Editing a nanobody against a DUF1934 domain-containing protein

The target was a DUF1934 domain-containing protein from Candidatus Faeciplasma.

Target sequence: MRDAIISIKSIQTSGEETDTTEIITEGQYVIVSFDGSLLIRYNETEATGYDGSTTTVNVIDGKWLKMIRTGSSEAELLVELDKKNYCHYNTPFGSLTMGVSAEKVEASYSDEGAHVLAEYIIDVNSLLVGKYSLKIDVRPV

Starting nanobody, numbered sequentially along the chain: QVQLQESGGGLVQAGGSLRLSCAASGSLINVVYEGWYRQAPGKQREFVAISRDERKLYAGSVKGRFTISRDNAKNTVYLQMNSLEPEDTAVYYCNVEKILQNYWGQGTQVTVSA

Predicted complex (target, then binder):
């Protein structure tokens, strides 16, 4: 994997309200030769509240984005166009079923860097939570 | 971006009560759960109380003594701590989980003396 500066902009929306977070961190990326997908990896920090975790993002333009967090916080999220996916989300209340409905999965990438945009809707136990937008920019060092 | 600020900590004698407050700034949307954790010196941070909608869950060591509540108009979460024991001495942290973003406060010290 190649060293890079990873910029992450996360936007959450519910009705008229919006919560935006922007993070710049060190990480790595590679274009996977087997399937041509983009793979991004970075460590979480206190800025996202998941310090002690590592996040891996795997994406194919116009198809899907998978995010896996491991370590102190564990999660899996699959944003797949034309298909609703169900993910389990562990809480102190037990496991919640998270429904993920993709609206957009876009990526462009080369040995000069990458740009990723995913937009999706989450429900928990079939009750709407809100909208999510994830923008990731990768600049090789 | 959301900021959480705890208040209401302090020194209290065993058997006493304290009410912790967690005020939030910014948009608290897409909240999956919110609650309180604590960390004593040399120990790992542990769950104290959490809530989602009307459902509440407490750690066994505080059940019946602590009550979590929320004032939506003030965008504030409370922890009422009654019948405090020296073992409740810790830094108490407010937490809000939103999927992809997990907010923590800076903590407030609670010290319970014999």
């Amino acid at each position: 994997m190649r060293d890079a500066i990873i910029s992450i902009k996360s936007i959450q929306t519910s009705g008229e309200e919006t919560d935006t977070t922007e993070i710049i961190t060190e990480g790595q990326y590679v274009i996977v030769s087997f399937d041509g997908s983009l793979l991004i990896r970075y460590n979480e920090t206190e800025a996202t509240g998941y310090d002690g975790s590592t996040t891996t993002v795997n994406v194919i333009d116009g198809k899907w984005l998978k995010m896996i967090r491991t370590g102190s916080s564990e999660a899996e999220l699959l944003v797949e166009l034309d298909k609703k996916n169900y993910c389990h989300y562990n809480t102190p209340f037990g496991s919640l079923t998270m429904g993920v409905s993709a609206e957009k999965v876009e990526a462009s990438y080369s040995d000069e860097g990458a740009h990723v945009l995913a937009e999706y809707i989450i429900d928990v136990n079939s009750l709407l939570v809100g909208k999510y937008s994830l923008k990731i920019d990768v600049r090789p060092v | 971006q959301v900021q959480l600020q705890e208040s209401g900590g302090g020194l209290v004698q065993a058997g006493g009560s304290l009410r912790l407050s967690c005020a939030a700034s910014g948009s608290l949307i897409n909240v999956v759960y919110e609650g309180w954790y604590r960390q004593a010196p040399g120990k790992q941070r542990e769950f104290v109380a959490i809530s989602r909608d009307e459902r509440k869950l407490y750690a066994g060591s505080v059940k019946g003594r602590f009550t979590i509540s929320r004032d939506n108009a003030k965008n504030t979460v409370y922890l009422q701590m009654n019948s405090l024991e020296p073992e409740d001495t810790a830094v108490y942290y407010c937490n809000v989980e939103k999927i992809l973003q997990n907010y923590w406060g800076q903590g407030t010290q609670v010290t319970v003396s014999a």

All structures and changes in binding described here were computed, not measured at the bench.

Round 1. Variant E97D/I99F/L100F/Q101N had higher predicted affinity than the starting design and was kept. In CDR3, Phe99 gained contact with target Leu96, Val124 and Val129 while losing Tyr132. Leu100 had rested only against target Met67; Phe100 also reached Ala75, Leu77, Tyr89 and Met98. Asp97 preserved the hydrogen bonds to target Tyr50 and Tyr89, and Asn101 gave up target Thr48. The larger rings plausibly covered this hydrophobic surface better, though no edit was isolated.

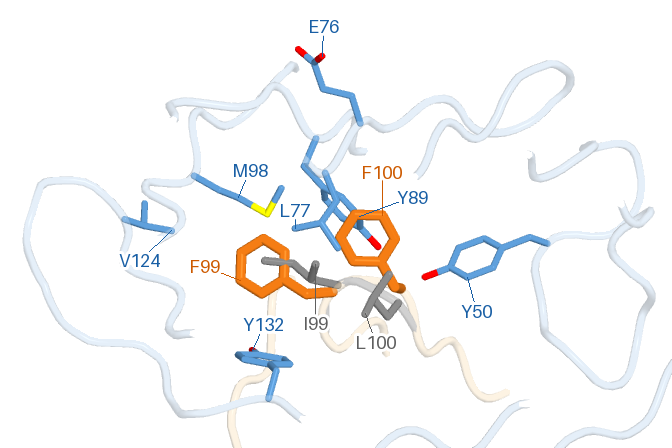
I99F and L100F near target Tyr50, Leu77, Tyr89, Met98 and Val124, with old side chains gray, new ones orange and target residues blue. These views use one predicted model apiece and draw its polar contacts as dashes; some don't hold up in repeat predictions, and the text doesn't count them.

Round 2. Under N102G, predicted affinity went up, and the edit was carried forward. Asn102 in CDR3 had lain against target Gly49 and Tyr50, whereas Gly102 made a backbone hydrogen bond to Tyr50. Binder Trp104 also settled against Gly49. Removing the side chain may have let the backbone fit this target loop more closely.

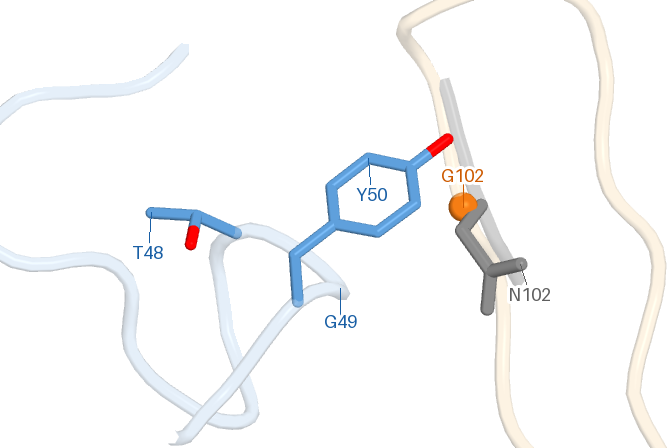
N102G beside target Thr48, Gly49 and Tyr50.

Round 3. Carrying R55P/K56R/F99Q, the modelled complex appeared far less stable than the best design so far. The pose shifted, and Gln99 traded the ring's contacts with target Tyr89, Leu96, Met98 and Val129 for a site by Tyr120 and Tyr132. In CDR2, Pro55 met target Leu96 instead of Phe93, and Arg56 found no lasting partner. A polar amide probably suited the hydrophobic patch poorly, although the proline could also have contributed.

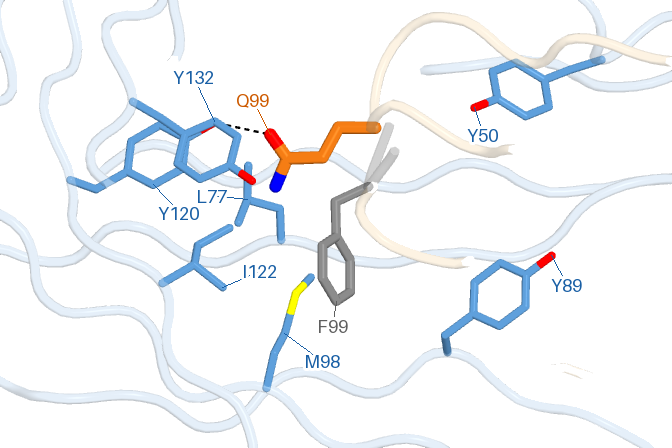
F99Q with target Tyr89, Met98, Tyr120 and Tyr132.

Round 4. Variant V32I/Y33M/K56T/K98R had lower predicted affinity and was dropped. In CDR1, Ile32 gained target Tyr89 and Val129, but Met33 held only Thr91, where the tyrosine had also covered Pro92. Arg98 kept the salt bridge to target Asp19, and Thr56 stayed peripheral. Binder Asn30 lost its hydrogen bond to target Gln12. The cost could not be assigned to one edit.

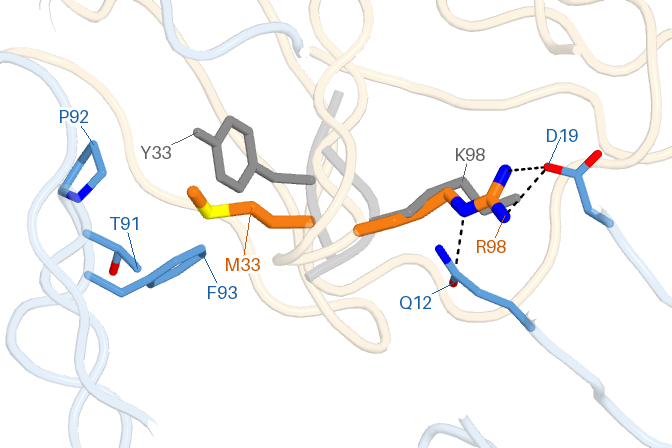
K98R and Y33M with target Gln12, Asp19, Thr91 and Pro92.

Round 5. Under N30R/S51G/D97P/F99M, predicted affinity fell sharply, and the edits were discarded. The nanobody could not be placed reliably, so no new contacts could be read. Proline could not have reproduced Asp97's side-chain hydrogen bonds to target Tyr50 and Tyr89, and it may have distorted CDR3. The Phe99 ring and the Asn30 amide disappeared too, leaving several possible causes.

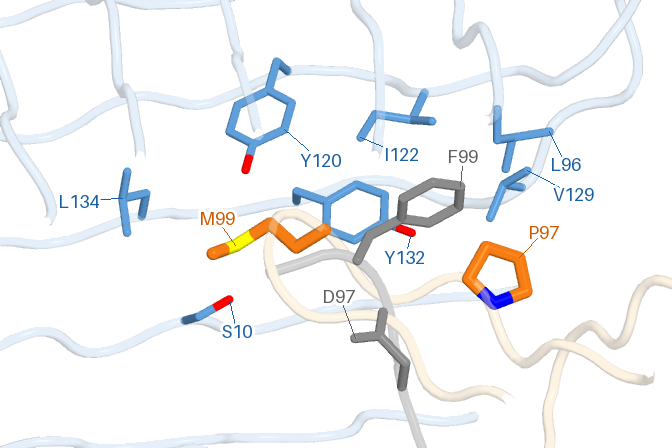
F99M and D97P with target Leu96, Ile122, Val129 and Tyr132.

Round 6. Carrying N30Y, the modelled complex appeared less stable, so Asn30 stayed. That CDR1 residue had hydrogen-bonded to target Gln12 and touched Val129; the tyrosine met only Ser14. Nearby, binder Ile29 lost target Gln12 and Thr13, and binder Ser27 lost its bond to target Glu17. In this setting, the ring seemed to dislodge CDR1.

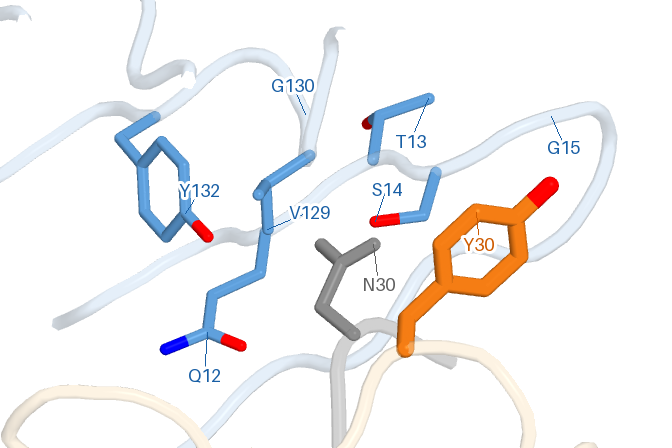
N30Y near target Gln12, Thr13, Ser14 and Val129.

Round 7. Variant K98Q/F100Y/N101I had lower predicted affinity than the best design so far. Neutral Gln98 lost the salt bridge to target Asp19 and the side-chain contact with Gln12. Ile101 touched target Thr21 but could not make Asn101's hydrogen bond to Ser10. Tyr100 kept the phenylalanine's contacts and added a bond to the backbone of target Glu76, so the contacts pointed more toward the losses at 98 and 101.

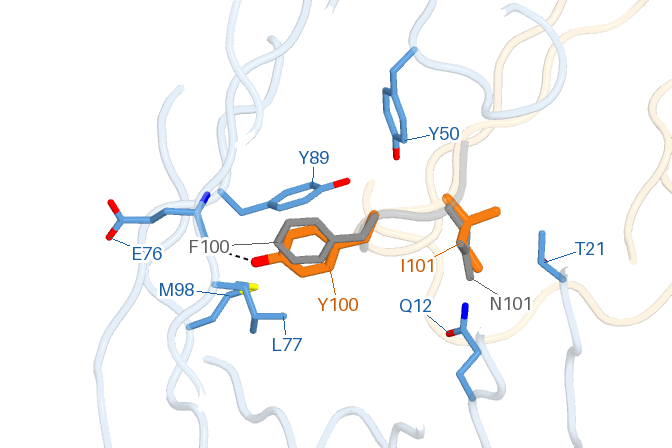
F100Y and N101I with target Thr21, Tyr50, Glu76 and Tyr89.

Round 8. Under R52K, predicted affinity held steady, and Arg52 was retained. Both residues leaned from CDR2 against target Phe93 and Leu96, probably through their similar aliphatic stems. A new salt bridge between binder Arg45 and target Glu46 brought no evident benefit.

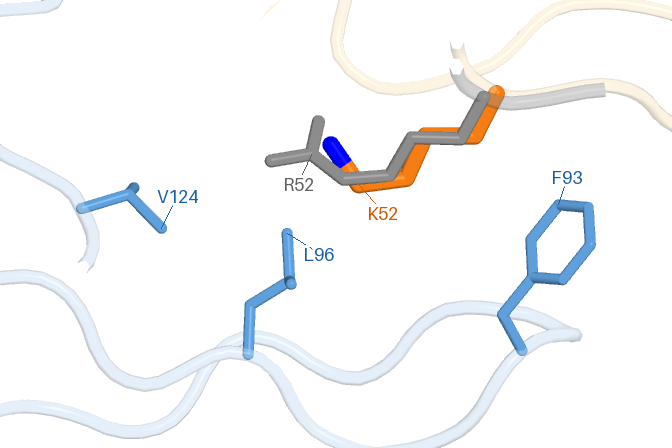
R52K beside target Phe93 and Leu96.

Round 9. Carrying S27D/I29V/R52K/F100L, the modelled complex appeared far less stable than the best design so far. Asp27 replaced a hydrogen bond to target Glu17 with a nearby like charge. Val29 touched only target Ser14, where isoleucine had spanned Gln12 to Ser14 and Glu17 to Asp19. Leu100 retained target Met67 and found Tyr132, but lost the ring's other partners. Lys52, harmless alone, now only grazed target Phe93. Repulsion and reduced packing probably added up.

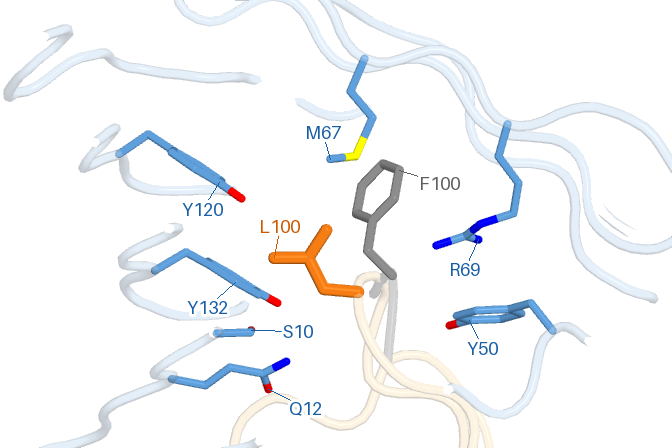
F100L with target Tyr50, Met67 and Tyr132.

Round 10. Variant S51L had similar predicted affinity and was not adopted. Serine and leucine alike only brushed target Phe93, so the added hydrophobic bulk in CDR2 apparently had little to bury against.

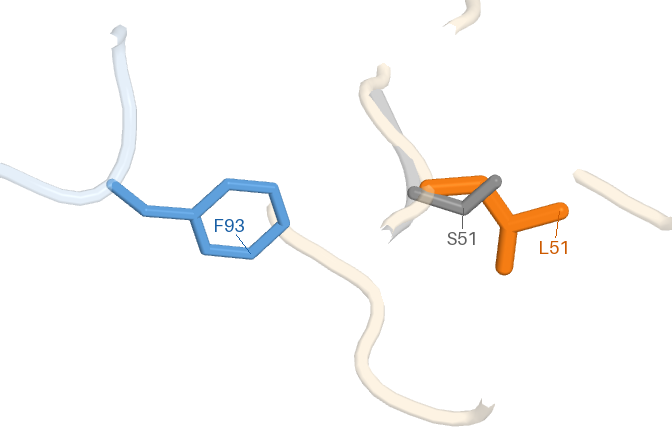
S51L near target Phe93.

Round 11. Under K56F, predicted affinity stayed level, and Lys56 remained. Neither side chain made more than glancing contact with target Phe93, which suggested that this CDR2 position lay too far out for charge or aromaticity to matter.

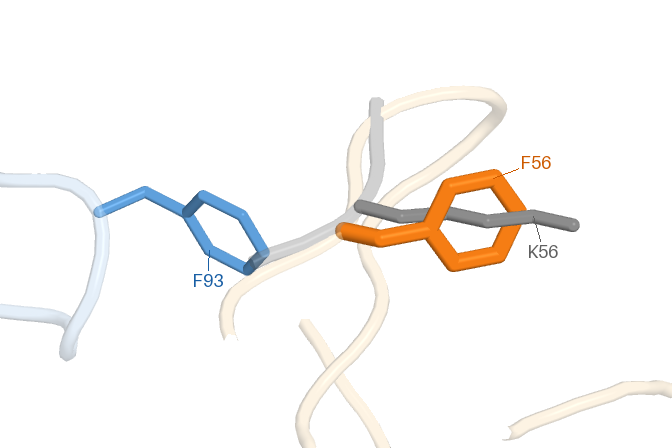
K56F near target Phe93.

Round 12. Carrying S27N/I50L/D97E/F100V, the modelled complex appeared less stable, and the set was dropped. Val100 touched only target Tyr132, abandoning the surface around Met67, Leu77 and Met98. Asn27 bonded to the backbone of target Thr18 instead of Glu17. Glu97 preserved both bonds to the target tyrosines, and Leu50 stayed on target Pro92 and Phe93. The small valine was therefore the likeliest liability, though it was not tested alone.

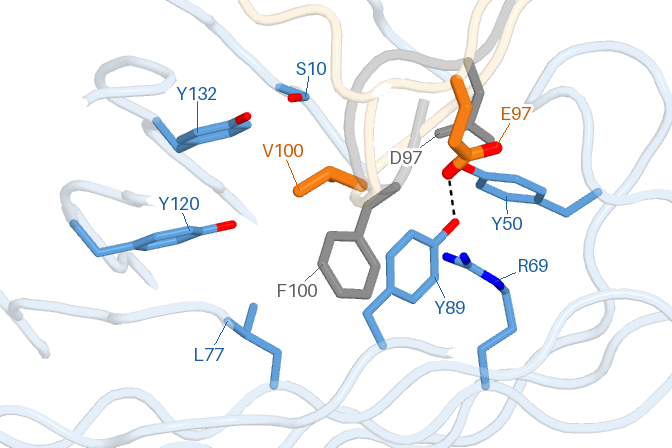
F100V and D97E with target Tyr50, Leu77, Tyr89 and Tyr132.

Round 13. Variant D97N had much lower predicted affinity and was discarded. Although nearly the same size as aspartate, Asn97 lost the hydrogen bonds to target Tyr50 and Tyr89 and hardly reached either. Binder Lys98 also let go of target Gln12, and binder Asn101 of target Ser10. A carboxylate accepts hydrogen bonds from tyrosine hydroxyls more strongly than an amide does, and these bonds seemed to hold CDR3 in place.

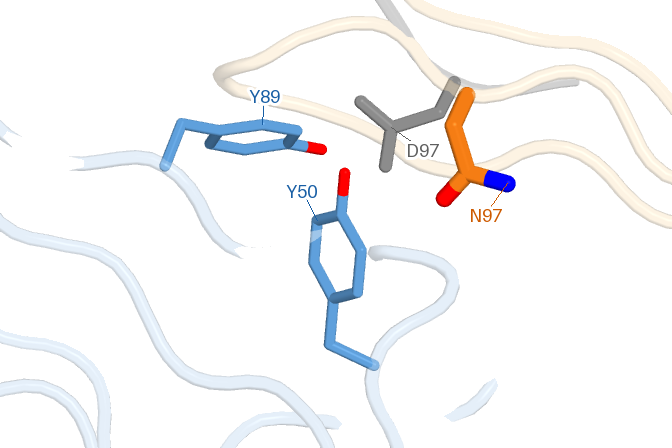
D97N with target Tyr50 and Tyr89.

Round 14. Under I29S/Y33W/F99K, predicted affinity dropped steeply, and none of the edits was kept. No dependable binding pose emerged. Ser29 removed a broadly contacting side chain, Trp33 enlarged the ring that had rested on target Thr91 and Pro92, and Lys99 put a charge where phenylalanine had met target Leu96, Met98 and Val129. Burying that charge would probably have been costly, but the effects could not be separated.

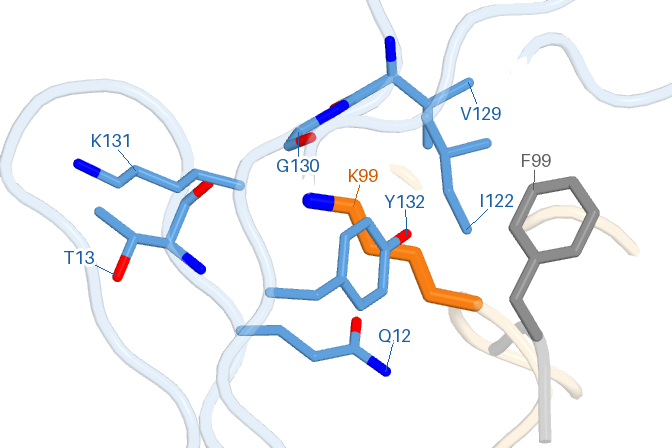
F99K laid onto the earlier design's pose, near target Gln12, Ile122, Val129 and Tyr132.

Round 15. Carrying Y33A, the modelled complex appeared less stable, so Tyr33 stayed. Its ring had covered target Thr91 and Pro92, whereas alanine made no persistent contact. Framework Phe47 picked up target Pro92, evidently without making up the loss. Aromatic rings stack well on proline, which may explain the preference for tyrosine.

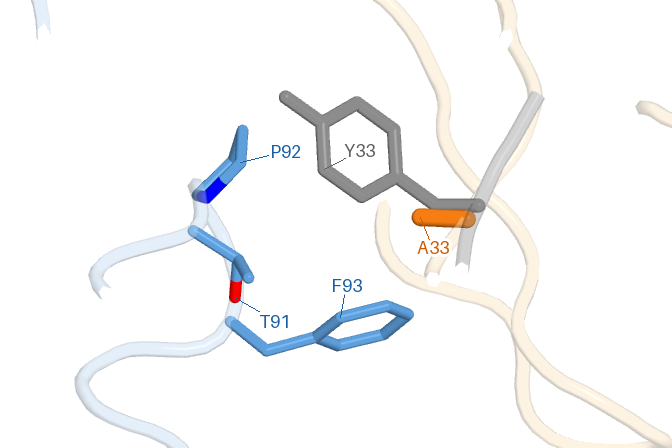
Y33A beside target Thr91, Pro92 and Phe93.

Round 16. Variant N30Y/I50V/K98M had higher predicted affinity and became the best design so far. Tyr30 gave up the hydrogen bond to target Gln12 but this time lay against hydrophobic Val124 and Val129. Met98 kept the backbone bond to target Gln12 and touched Asp19 without a salt bridge, while Val50 maintained target Pro92 and Phe93. Binder Phe99 also regained target Val124. Since N30Y alone had lowered predicted affinity, its effect seemed to depend on the accompanying edits, perhaps because Met98 let the ring settle differently.

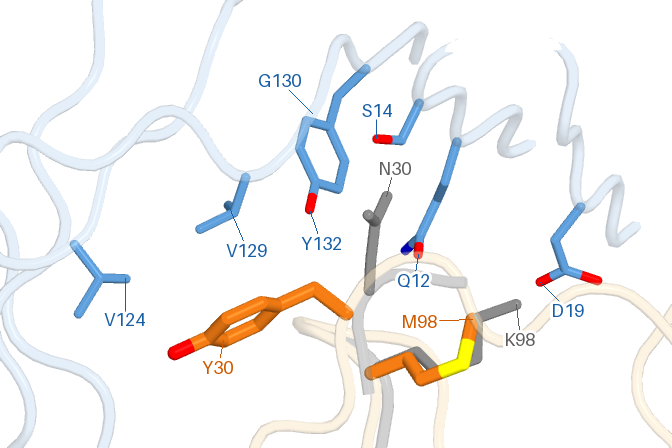
N30Y and K98M with target Gln12, Asp19, Val124 and Val129.

Round 17. Under I29W/V50W/S51W/F99L, predicted affinity went down, and the edits were set aside. Leu99 kept target Tyr89, Met98 and Ile122 but lost Leu96, Val124, Tyr132 and the backbone bond to Gln12. Trp29 lost target Thr13, Glu17 and Thr18 while gaining Ser14 and Asp19, and binder Ser27 lost its hydrogen bonds. Trp50 and Trp51 found no new partners. An underfilled patch at 99 and a crowded CDR1 were both plausible causes.

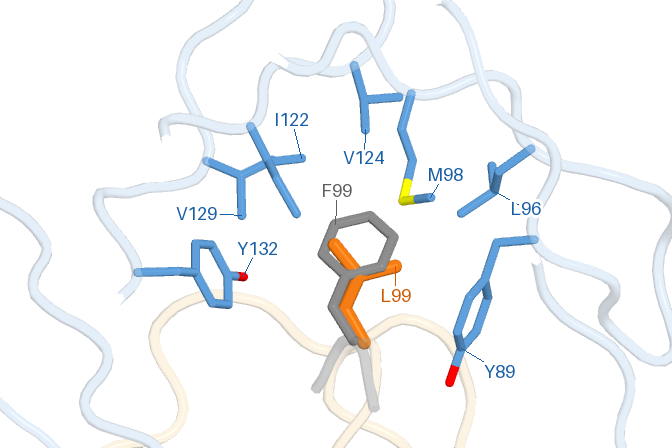
F99L with target Tyr89, Leu96, Met98, Ile122, Val124 and Tyr132.

The best design overall came from round 16 and carried N30Y/I50V/E97D/K98M/I99F/L100F/Q101N/N102G. It was predicted to bind far better than the start, with a confidently modelled interface.

Final sequence: QVQLQESGGGLVQAGGSLRLSCAASGSLIYVVYEGWYRQAPGKQREFVAVSRDERKLYAGSVKGRFTISRDNAKNTVYLQMNSLEPEDTAVYYCNVDMFFNGYWGQGTQVTVSA

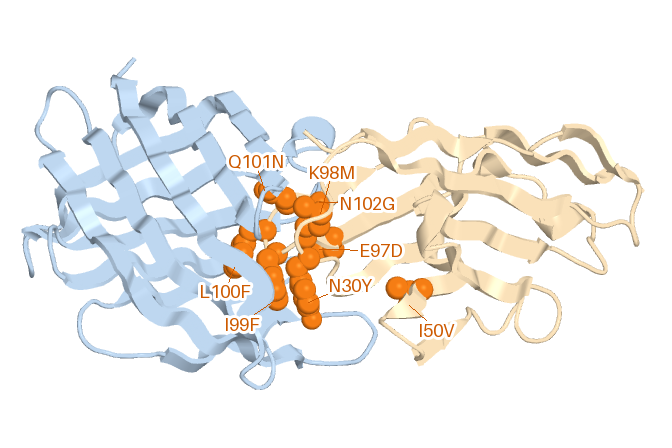
The whole final complex, with the target pale blue, the binder pale orange and side chains that differ from the start as orange spheres.

The predictions favored an interface carried by CDR3. Binder position 97 needed a carboxylate for target Tyr50 and Tyr89. Phenylalanines at 99 and 100 suited the hydrophobic surface around target Leu77, Tyr89, Leu96, Met98 and Ile122, and glycine was preferred to asparagine at 102. The salt bridge from position 98 was dispensable in the variant with methionine there.

In CDR1, the predictions favored Tyr33 over target Pro92, with Ser27 and Ile29 along the target strands near Glu17. Tyr30 was favored only in combination with Val50 and Met98. CDR2 was more tolerant, with single edits at 51, 52 and 56 changing little. The clearest edits to avoid were an amide at 97 and alanine at 33. Judging from combined edits, the predictions also disfavored polar or charged residues at 99, smaller aliphatic ones at 99 or 100, and an acid facing target Glu17.